The binder covers one face of a helix and the neighbouring strands of a Txe/YoeB family addiction module toxin from Lactobacillus. This surface mixes aromatic and aliphatic side chains with polar and charged ones.

Target sequence: MDLIWTDRAWNEYLTWYSKGESKIVKRINKLIEDIKRHPYTGIGRPEGMQKDSQHRWARRVTHSDRLVYCIEDHRLVIYSCMTHYEGFKNDK

Starting binder, a nanobody (VHH): QVQLVESGGGLVQAGGSLRLSCVVSGSIFSISHLGWYRQAPGKQRELVAAISRTGFIAYVDSVKGRFTISKDNAKKTVYLQMNSLKPEDTADYFCNLHPSLRGYPQVWGQGTQVTVSS

Co-folded model of the target and the binder:
């Protein structure tokens, strides 16, 4: 399954690196590999985002941050991985 | 039909410098995230340095202040300047290209070996 990062998601991933958060980076990598095996079940409490027109899902990165993704045409698209409450409020 | 060709690896004494180059064939260079990864024997491949499509730059902590990533859009080339090299930097170094959205998988180069002797 091919992996696609949006600009937002990639910049956030690199921000975790810039902060020296190696455990969070490893967590994101684990979540991505788990999603490739089973997109809607597994680690990180997978949850479908309600009222989302793109049918996106989320997995927990930290207590306050989520990996937001969807599966399109057999591709894994990562939309964000550093998500505050304010960020989701503007997606609607 | 995108190809990535790394060069510039070799054997160097600790404290020395190397400059890696990665030439990208094809038109997707400008719409792609670019990075350098490395893999030492028995270890998983790790991101070393990245430059996003929009110009954001990040490094793994162990190379901050020693390594510099840059790119030349006209030459479709991404560079890694490696200074103050240490034996623990010994690895195969791989250039990587992620197209930013839709339709294209990530692309890897074949790698270039860097060996740092003490």
């Amino acid at each position: 399954m091919d992996l696609i990062w949006t600009d937002r998601a990639w910049n956030e991933y690199l921000t975790w690196y810039s902060k020296g958060e190696s455990k969070i980076v490893k967590r994101i990598n684990k979540l991505i590999e788990d999603i490739k095996r089973h997109p809607y079940t597994g680690i990180g409490r997978p949850e479908g985002m309600q009222k989302d027109s793109q049918h996106r899902w989320a997995r927990r990165v930290t207590h306050s941050d989520r990996l937001v993704y969807c599966i399109e045409d057999h591709r894994l698209v990562i939309y964000s991985c550093m998500t505050h409450y304010e960020g989701f409020k503007n997606d609607k | 039909q995108v190809q990535l060709v790394e060069s510039g690896g070799g054997l160097v004494q600790a404290g020395g410098s190397l400059r890696l180059s990665c030439v990208v064939s094809g038109s997707i260079f400008s719409i792609s995230h670019l990075g350098w990864y490395r893999q030492a024997p028995g270890k998983q491949r790790e991101l070393v340095a990245a430059i996003s499509r929009t110009g954001f730059i990040a490094y793994v902590d162990s190379v901050k202040g020693r390594f510099t990533i840059s790119k030349d859009n006209a030459k479709k080339t991404v560079y890694l300047q490696m200074n103050s090299l240490k034996p623990e930097d010994t690895a195969d170094y791989f250039c990587n290209l992620h197209p930013s959205l839709r339709g294209y998988p990530q692309v890897w180069g074949q790698g270039t070996q860097v060996t740092v002797s003490s």

Residues are numbered sequentially along each chain, without an antibody numbering scheme. Every structure and binding change here is a computational prediction, not an experimental observation. Each round makes one mutation in the current lead, which at first is the starting nanobody.

## Round 1: P105L

Q: Is predicted binding impaired by P105L in CDR3?

A: No, it's preserved. The binder's P105 only grazes target D2, while leucine rests against it more fully. A hydrocarbon side chain has little to offer a charged aspartate, which may be why the closer contact brings no gain. The lead keeps proline.

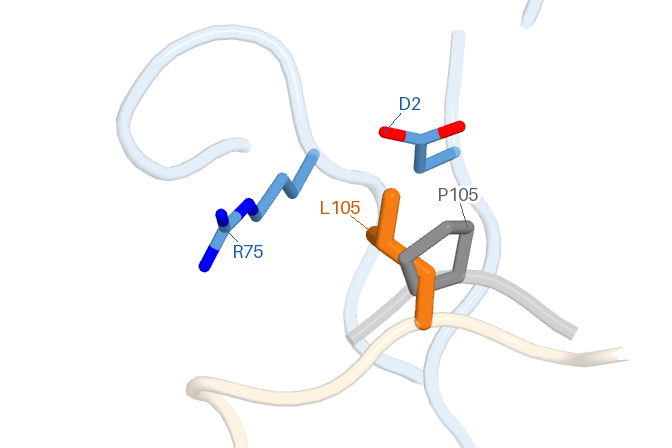
P105L near target D2 and R75, with the old side chain gray, the new one orange and target residues blue. Throughout, dashed lines are the polar contacts of just the one model drawn; a bond that most other predictions lack is treated as absent in the text.

## Round 2: A50V

Q: What is the expected affinity change for the A50V variant in CDR2?

A: A large decrease. The binder's A50 sits against L14 on the target helix, and with valine the complex can no longer be placed reliably. Both side chains are hydrophobic, so the likely problem is that branched valine needs more room than this spot allows. Alanine stays.

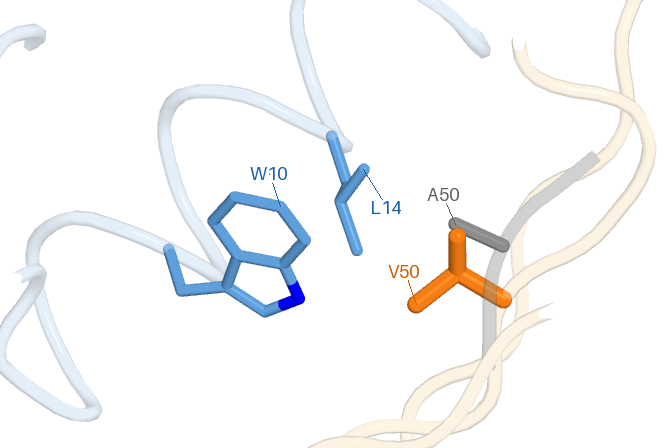
A50V with target W10 and L14.

## Round 3: R102W

Q: Assuming the R102W variant in CDR3 were built, would it beat the current lead at binding the target?

A: Probably not; they're predicted to be even. The binder's R102 forms a salt bridge with target E72, whereas tryptophan leans on target V77. The new hydrophobic contact may make up for the lost charge pair. The lead retains arginine.

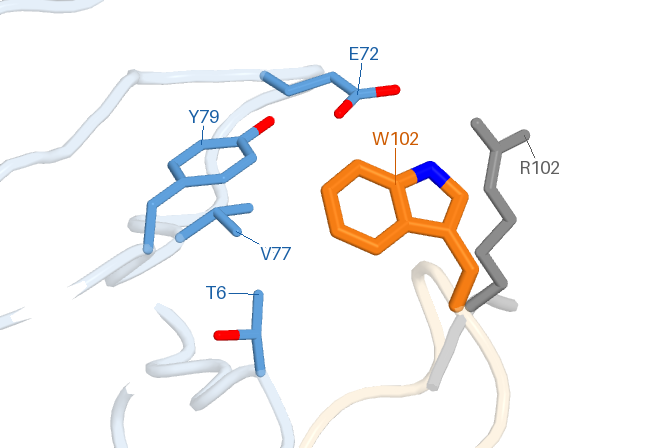
R102W, with the old binder laid onto the new pose, beside target T6, E72, V77 and Y79.

## Round 4: H33V

Q: Is modelled binding impaired by H33V in CDR1?

A: Yes, severely. The binder's H33 hydrogen-bonds to target D7 and lies against both D7 and W10. The valine variant yields no dependable pose. Valine has neither a polar group for the aspartate nor a flat ring for the tryptophan, and either loss could matter. Histidine stays.

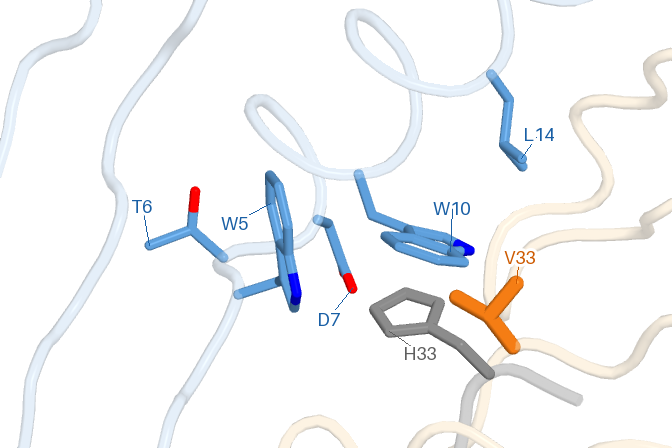
H33V among target W5, T6, D7, W10 and L14.

## Round 5: S52G

Q: What is the expected affinity change for S52G in CDR2?

A: A decrease. The binder's S52 makes a hydrogen bond to target N11, and with glycine the binding arrangement becomes uncertain. Removing the hydroxyl rules out that side-chain bond, and glycine may also loosen the loop. The lead keeps serine.

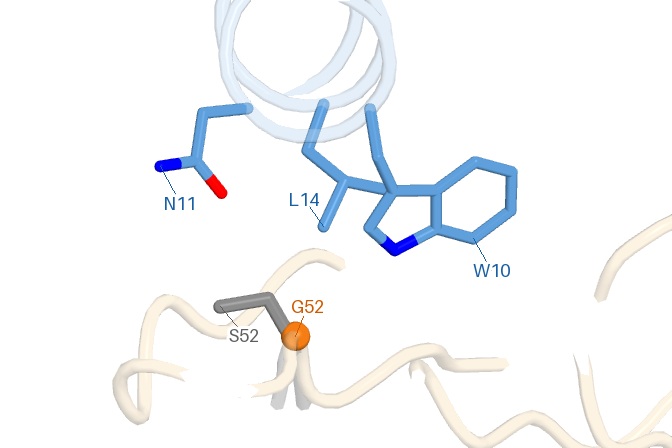
S52G near target W10, N11 and L14.

## Round 6: F56R

Q: If the F56R variant in CDR2 were built, would it outdo the current lead?

A: Most likely, yes; its predicted binding is stronger. The binder's F56 lies against target L14 and T15. Arginine keeps that contact and adds hydrogen bonds to T15 and the backbone of target N11. Its long stem can cover a hydrophobic surface while its tip donates bonds that phenylalanine cannot, which probably explains the gain. F56R is carried forward.

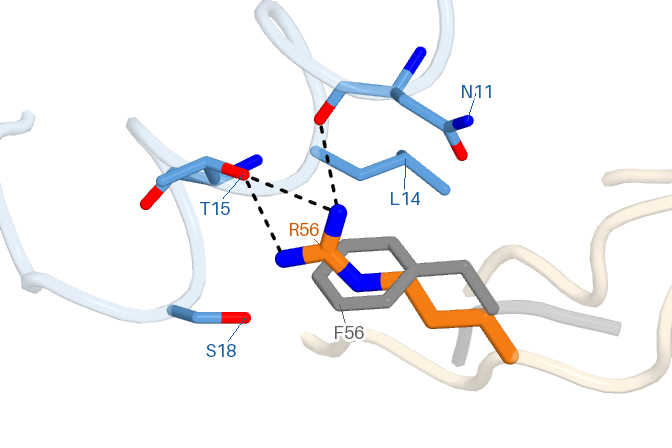
F56R beside target N11, L14, T15 and S18.

## Round 7: S100G

Q: Does S100G in CDR3 impair predicted binding?

A: Not at all; it enhances it. The binder's S100 only brushes target D7, and glycine makes light contact with W5, T6 and D7. Elsewhere, binder L47 now meets target Y13, and binder P105 meets target R75. Dropping the side chain may let the loop, and the nanobody with it, settle closer. S100G joins the lead.

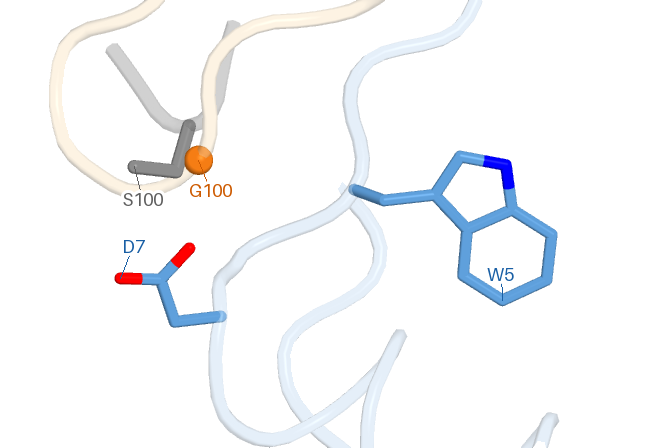
S100G next to target W5 and D7.

## Round 8: R53K

Q: What affinity change is expected from R53K in CDR2?

A: An increase. Arginine and lysine at this binder position both form a salt bridge with target D7, so the contacts don't explain the difference. Lysine's smaller charged tip might fit more easily beside the other groups around that aspartate. R53K is carried forward along with F56R and S100G.

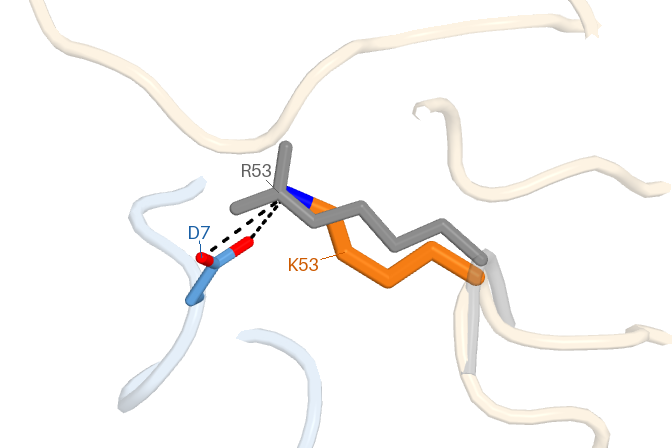
R53K with target D7.

## Round 9: Q106E

Q: Assuming the Q106E variant in CDR3 were made, would it bind better than the current lead?

A: Probably not; the prediction puts them level. The binder's Q106 skims target L3 and W5. Glutamate sits against L3 and forms a backbone-to-backbone hydrogen bond with it, while binder P105 gains contact with target I4. That bond makes no use of the new charge, and the added contacts bring no net benefit. Glutamine stays.

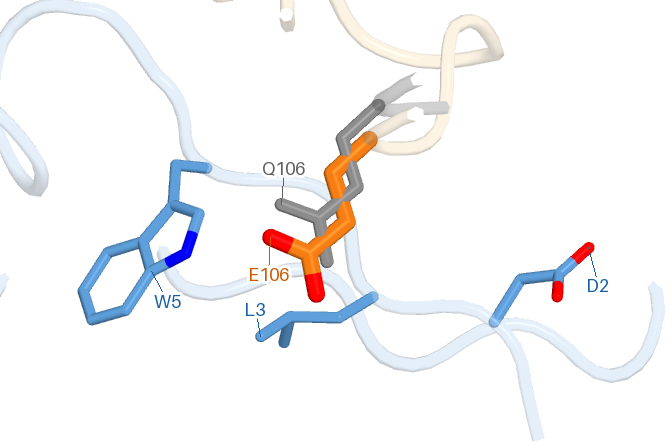
Q106E near target D2, L3 and W5.

## Round 10: H98N

Q: Is computed binding impaired by H98N in CDR3?

A: No, it holds steady. The binder's H98 rests against target W5 and W10. The smaller asparagine keeps W5 but loses W10, and binder P105 again meets target I4. Either the contact between H98 and W10 contributes little or the shift elsewhere offsets its loss. The lead retains histidine.

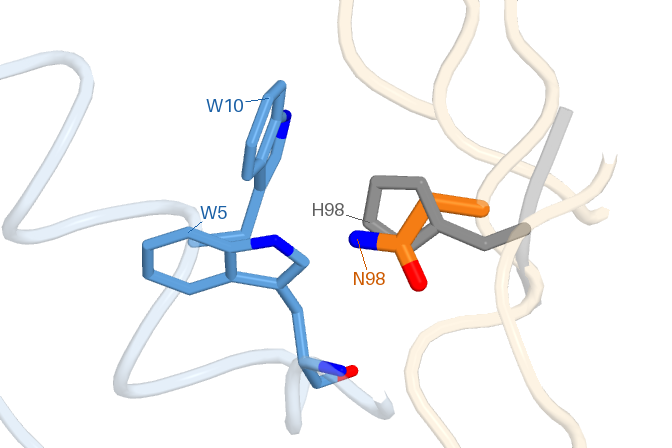
H98N beside target W5 and W10.

## Round 11: G100W

Q: What is the expected affinity change for G100W in CDR3?

A: A steep decrease. In the current lead, binder G100 makes a backbone-to-backbone hydrogen bond with target D7. Tryptophan loses it and instead contacts target I4, T6 and V77. The bulky ring probably keeps the loop from its close approach to D7, and the new packing doesn't compensate. Glycine stays.

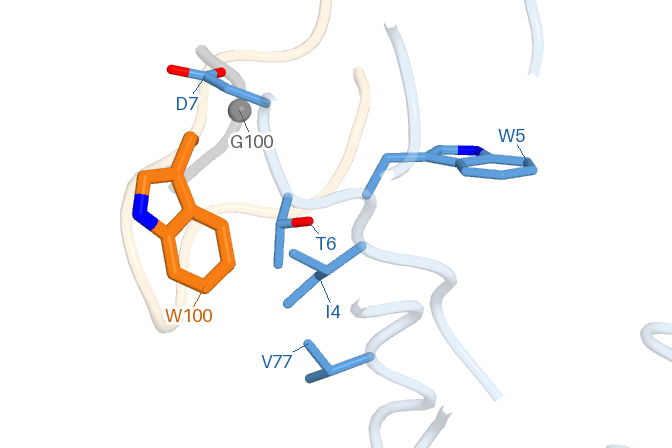
G100W among target I4, W5, T6, D7 and V77.

## Round 12: G103T

Q: Were the G103T variant in CDR3 built, would it surpass the current lead?

A: Probably not; their modelled binding is about equal. The binder's G103 has only glancing contact with target I4 and R75. Threonine brings a hydrogen bond to R75 that involves the backbone, and binder P105 picks up target I4. This position appears to have room for a small side chain without needing one. The lead is unchanged.

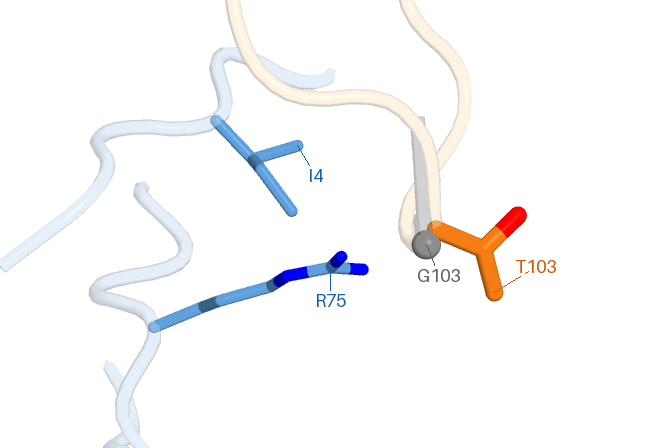
G103T near target I4 and R75.

## Round 13: L101F

Q: Does predicted binding suffer with L101F in CDR3?

A: No, it's maintained. Leucine and phenylalanine at this binder position both make only faint contact with target I4 and W5. A larger hydrophobic group helps mainly when it can be buried, and this one seems to find little target surface to cover. Leucine stays.

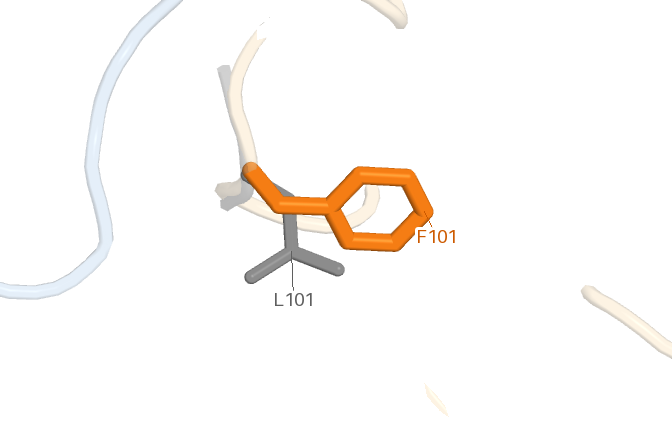
L101F, with no target residue close enough to be drawn.

## Round 14: G100N

Q: How is affinity expected to change with G100N in CDR3?

A: It decreases. Asparagine touches target D7 and hydrogen-bonds to it, but the backbone-to-backbone bond made by binder G100 is gone, as is the contact between binder P105 and target R75. Serine, asparagine and tryptophan all fare worse than glycine here, which suggests that a close backbone approach matters more than what these side chains add. The lead keeps glycine.

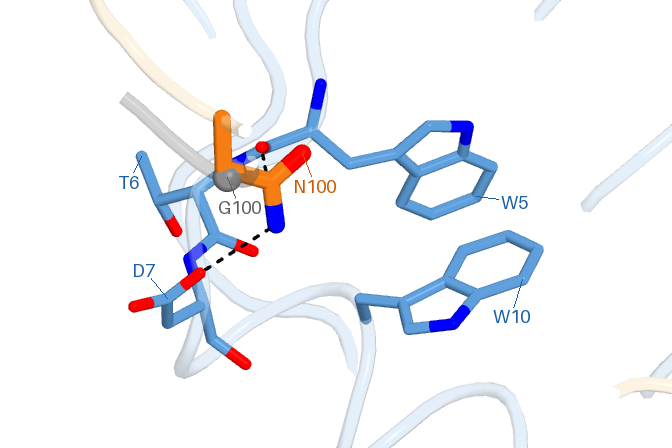
G100N beside target W5, T6, D7 and W10.

## Round 15: I57V

Q: Assuming the I57V variant in CDR2 were built, would it bind more tightly than the current lead?

A: Probably not; a tie is predicted. The binder's I57 only just reaches target S18, and the same goes for valine. Trimming one carbon from a branched side chain so peripheral to the interface would be expected to change little. Isoleucine stays.

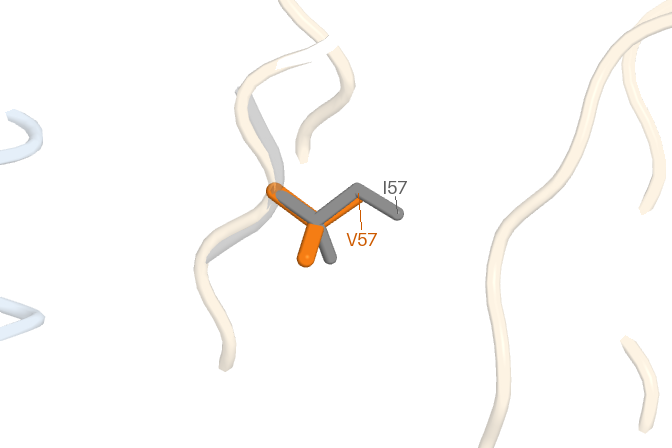
I57V, with no target residue near enough to be shown.

## Round 16: A58S

Q: Is modelled binding impaired by A58S in CDR2?

A: Yes, it's weakened. Alanine and serine at this binder position both sit against target L14, and the variant adds contact between binder P105 and target I4. The likely cost is chemical: a hydroxyl pressed against leucine gives up water without gaining a hydrogen-bond partner. The lead keeps alanine.

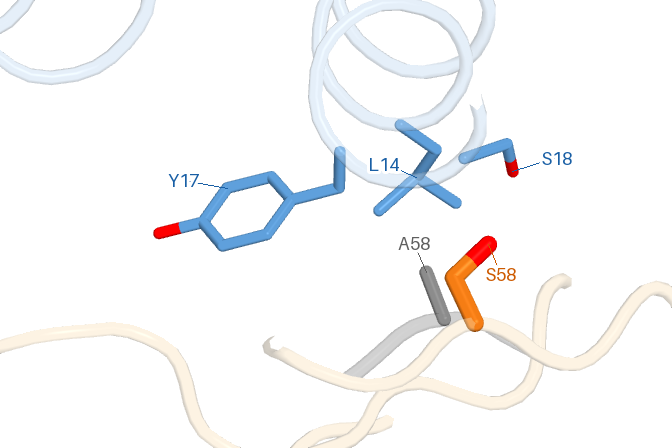
A58S with target L14, Y17 and S18.

## The overall best design

The best design is the lead from round 8, carrying R53K, F56R and S100G. It is predicted to bind far better than the starting nanobody, and its interface is modelled with confidence.

Final sequence: QVQLVESGGGLVQAGGSLRLSCVVSGSIFSISHLGWYRQAPGKQRELVAAISKTGRIAYVDSVKGRFTISKDNAKKTVYLQMNSLKPEDTADYFCNLHPGLRGYPQVWGQGTQVTVSS

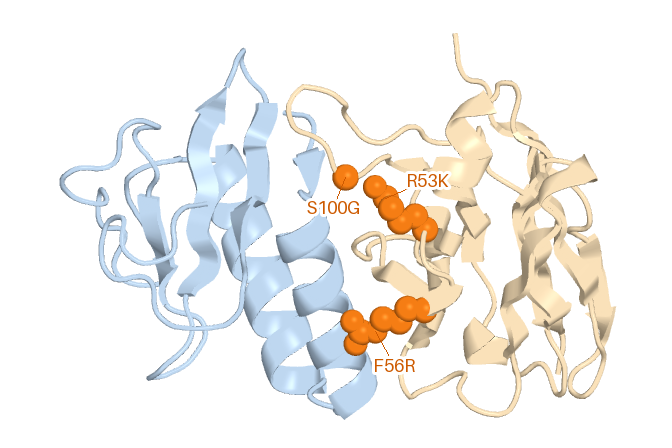
The whole final complex, with the target pale blue, the binder pale orange and the side chains that differ from the start as orange spheres.

## What this target wants from a binder

The predictions favor polar partners gathered around target D7. Binder H33 hydrogen-bonds to it while resting on target W10, K53 supplies a salt bridge, and G100 offers its backbone. Keep histidine at 33, prefer lysine to arginine at 53, and avoid a side chain at 100.

Around target L14, they favor small nonpolar residues: alanine at binder positions 50 and 58, rather than the bulkier valine at 50 or polar serine at 58. Position 56 suits arginine, which covers target L14 and T15 while bonding to T15 and the N11 backbone. Serine is preferred to glycine at 52. Framework residues L47 and V60, never varied, extend the hydrophobic contact to target Y17.

Binder positions 57, 98, 101, 102, 103, 105 and 106 each tolerate the one substitution tried, and extra contacts there bring no predicted gain. Above all, the predictions favor a close fit at target D7 and L14, with no added bulk at binder positions 50 and 100.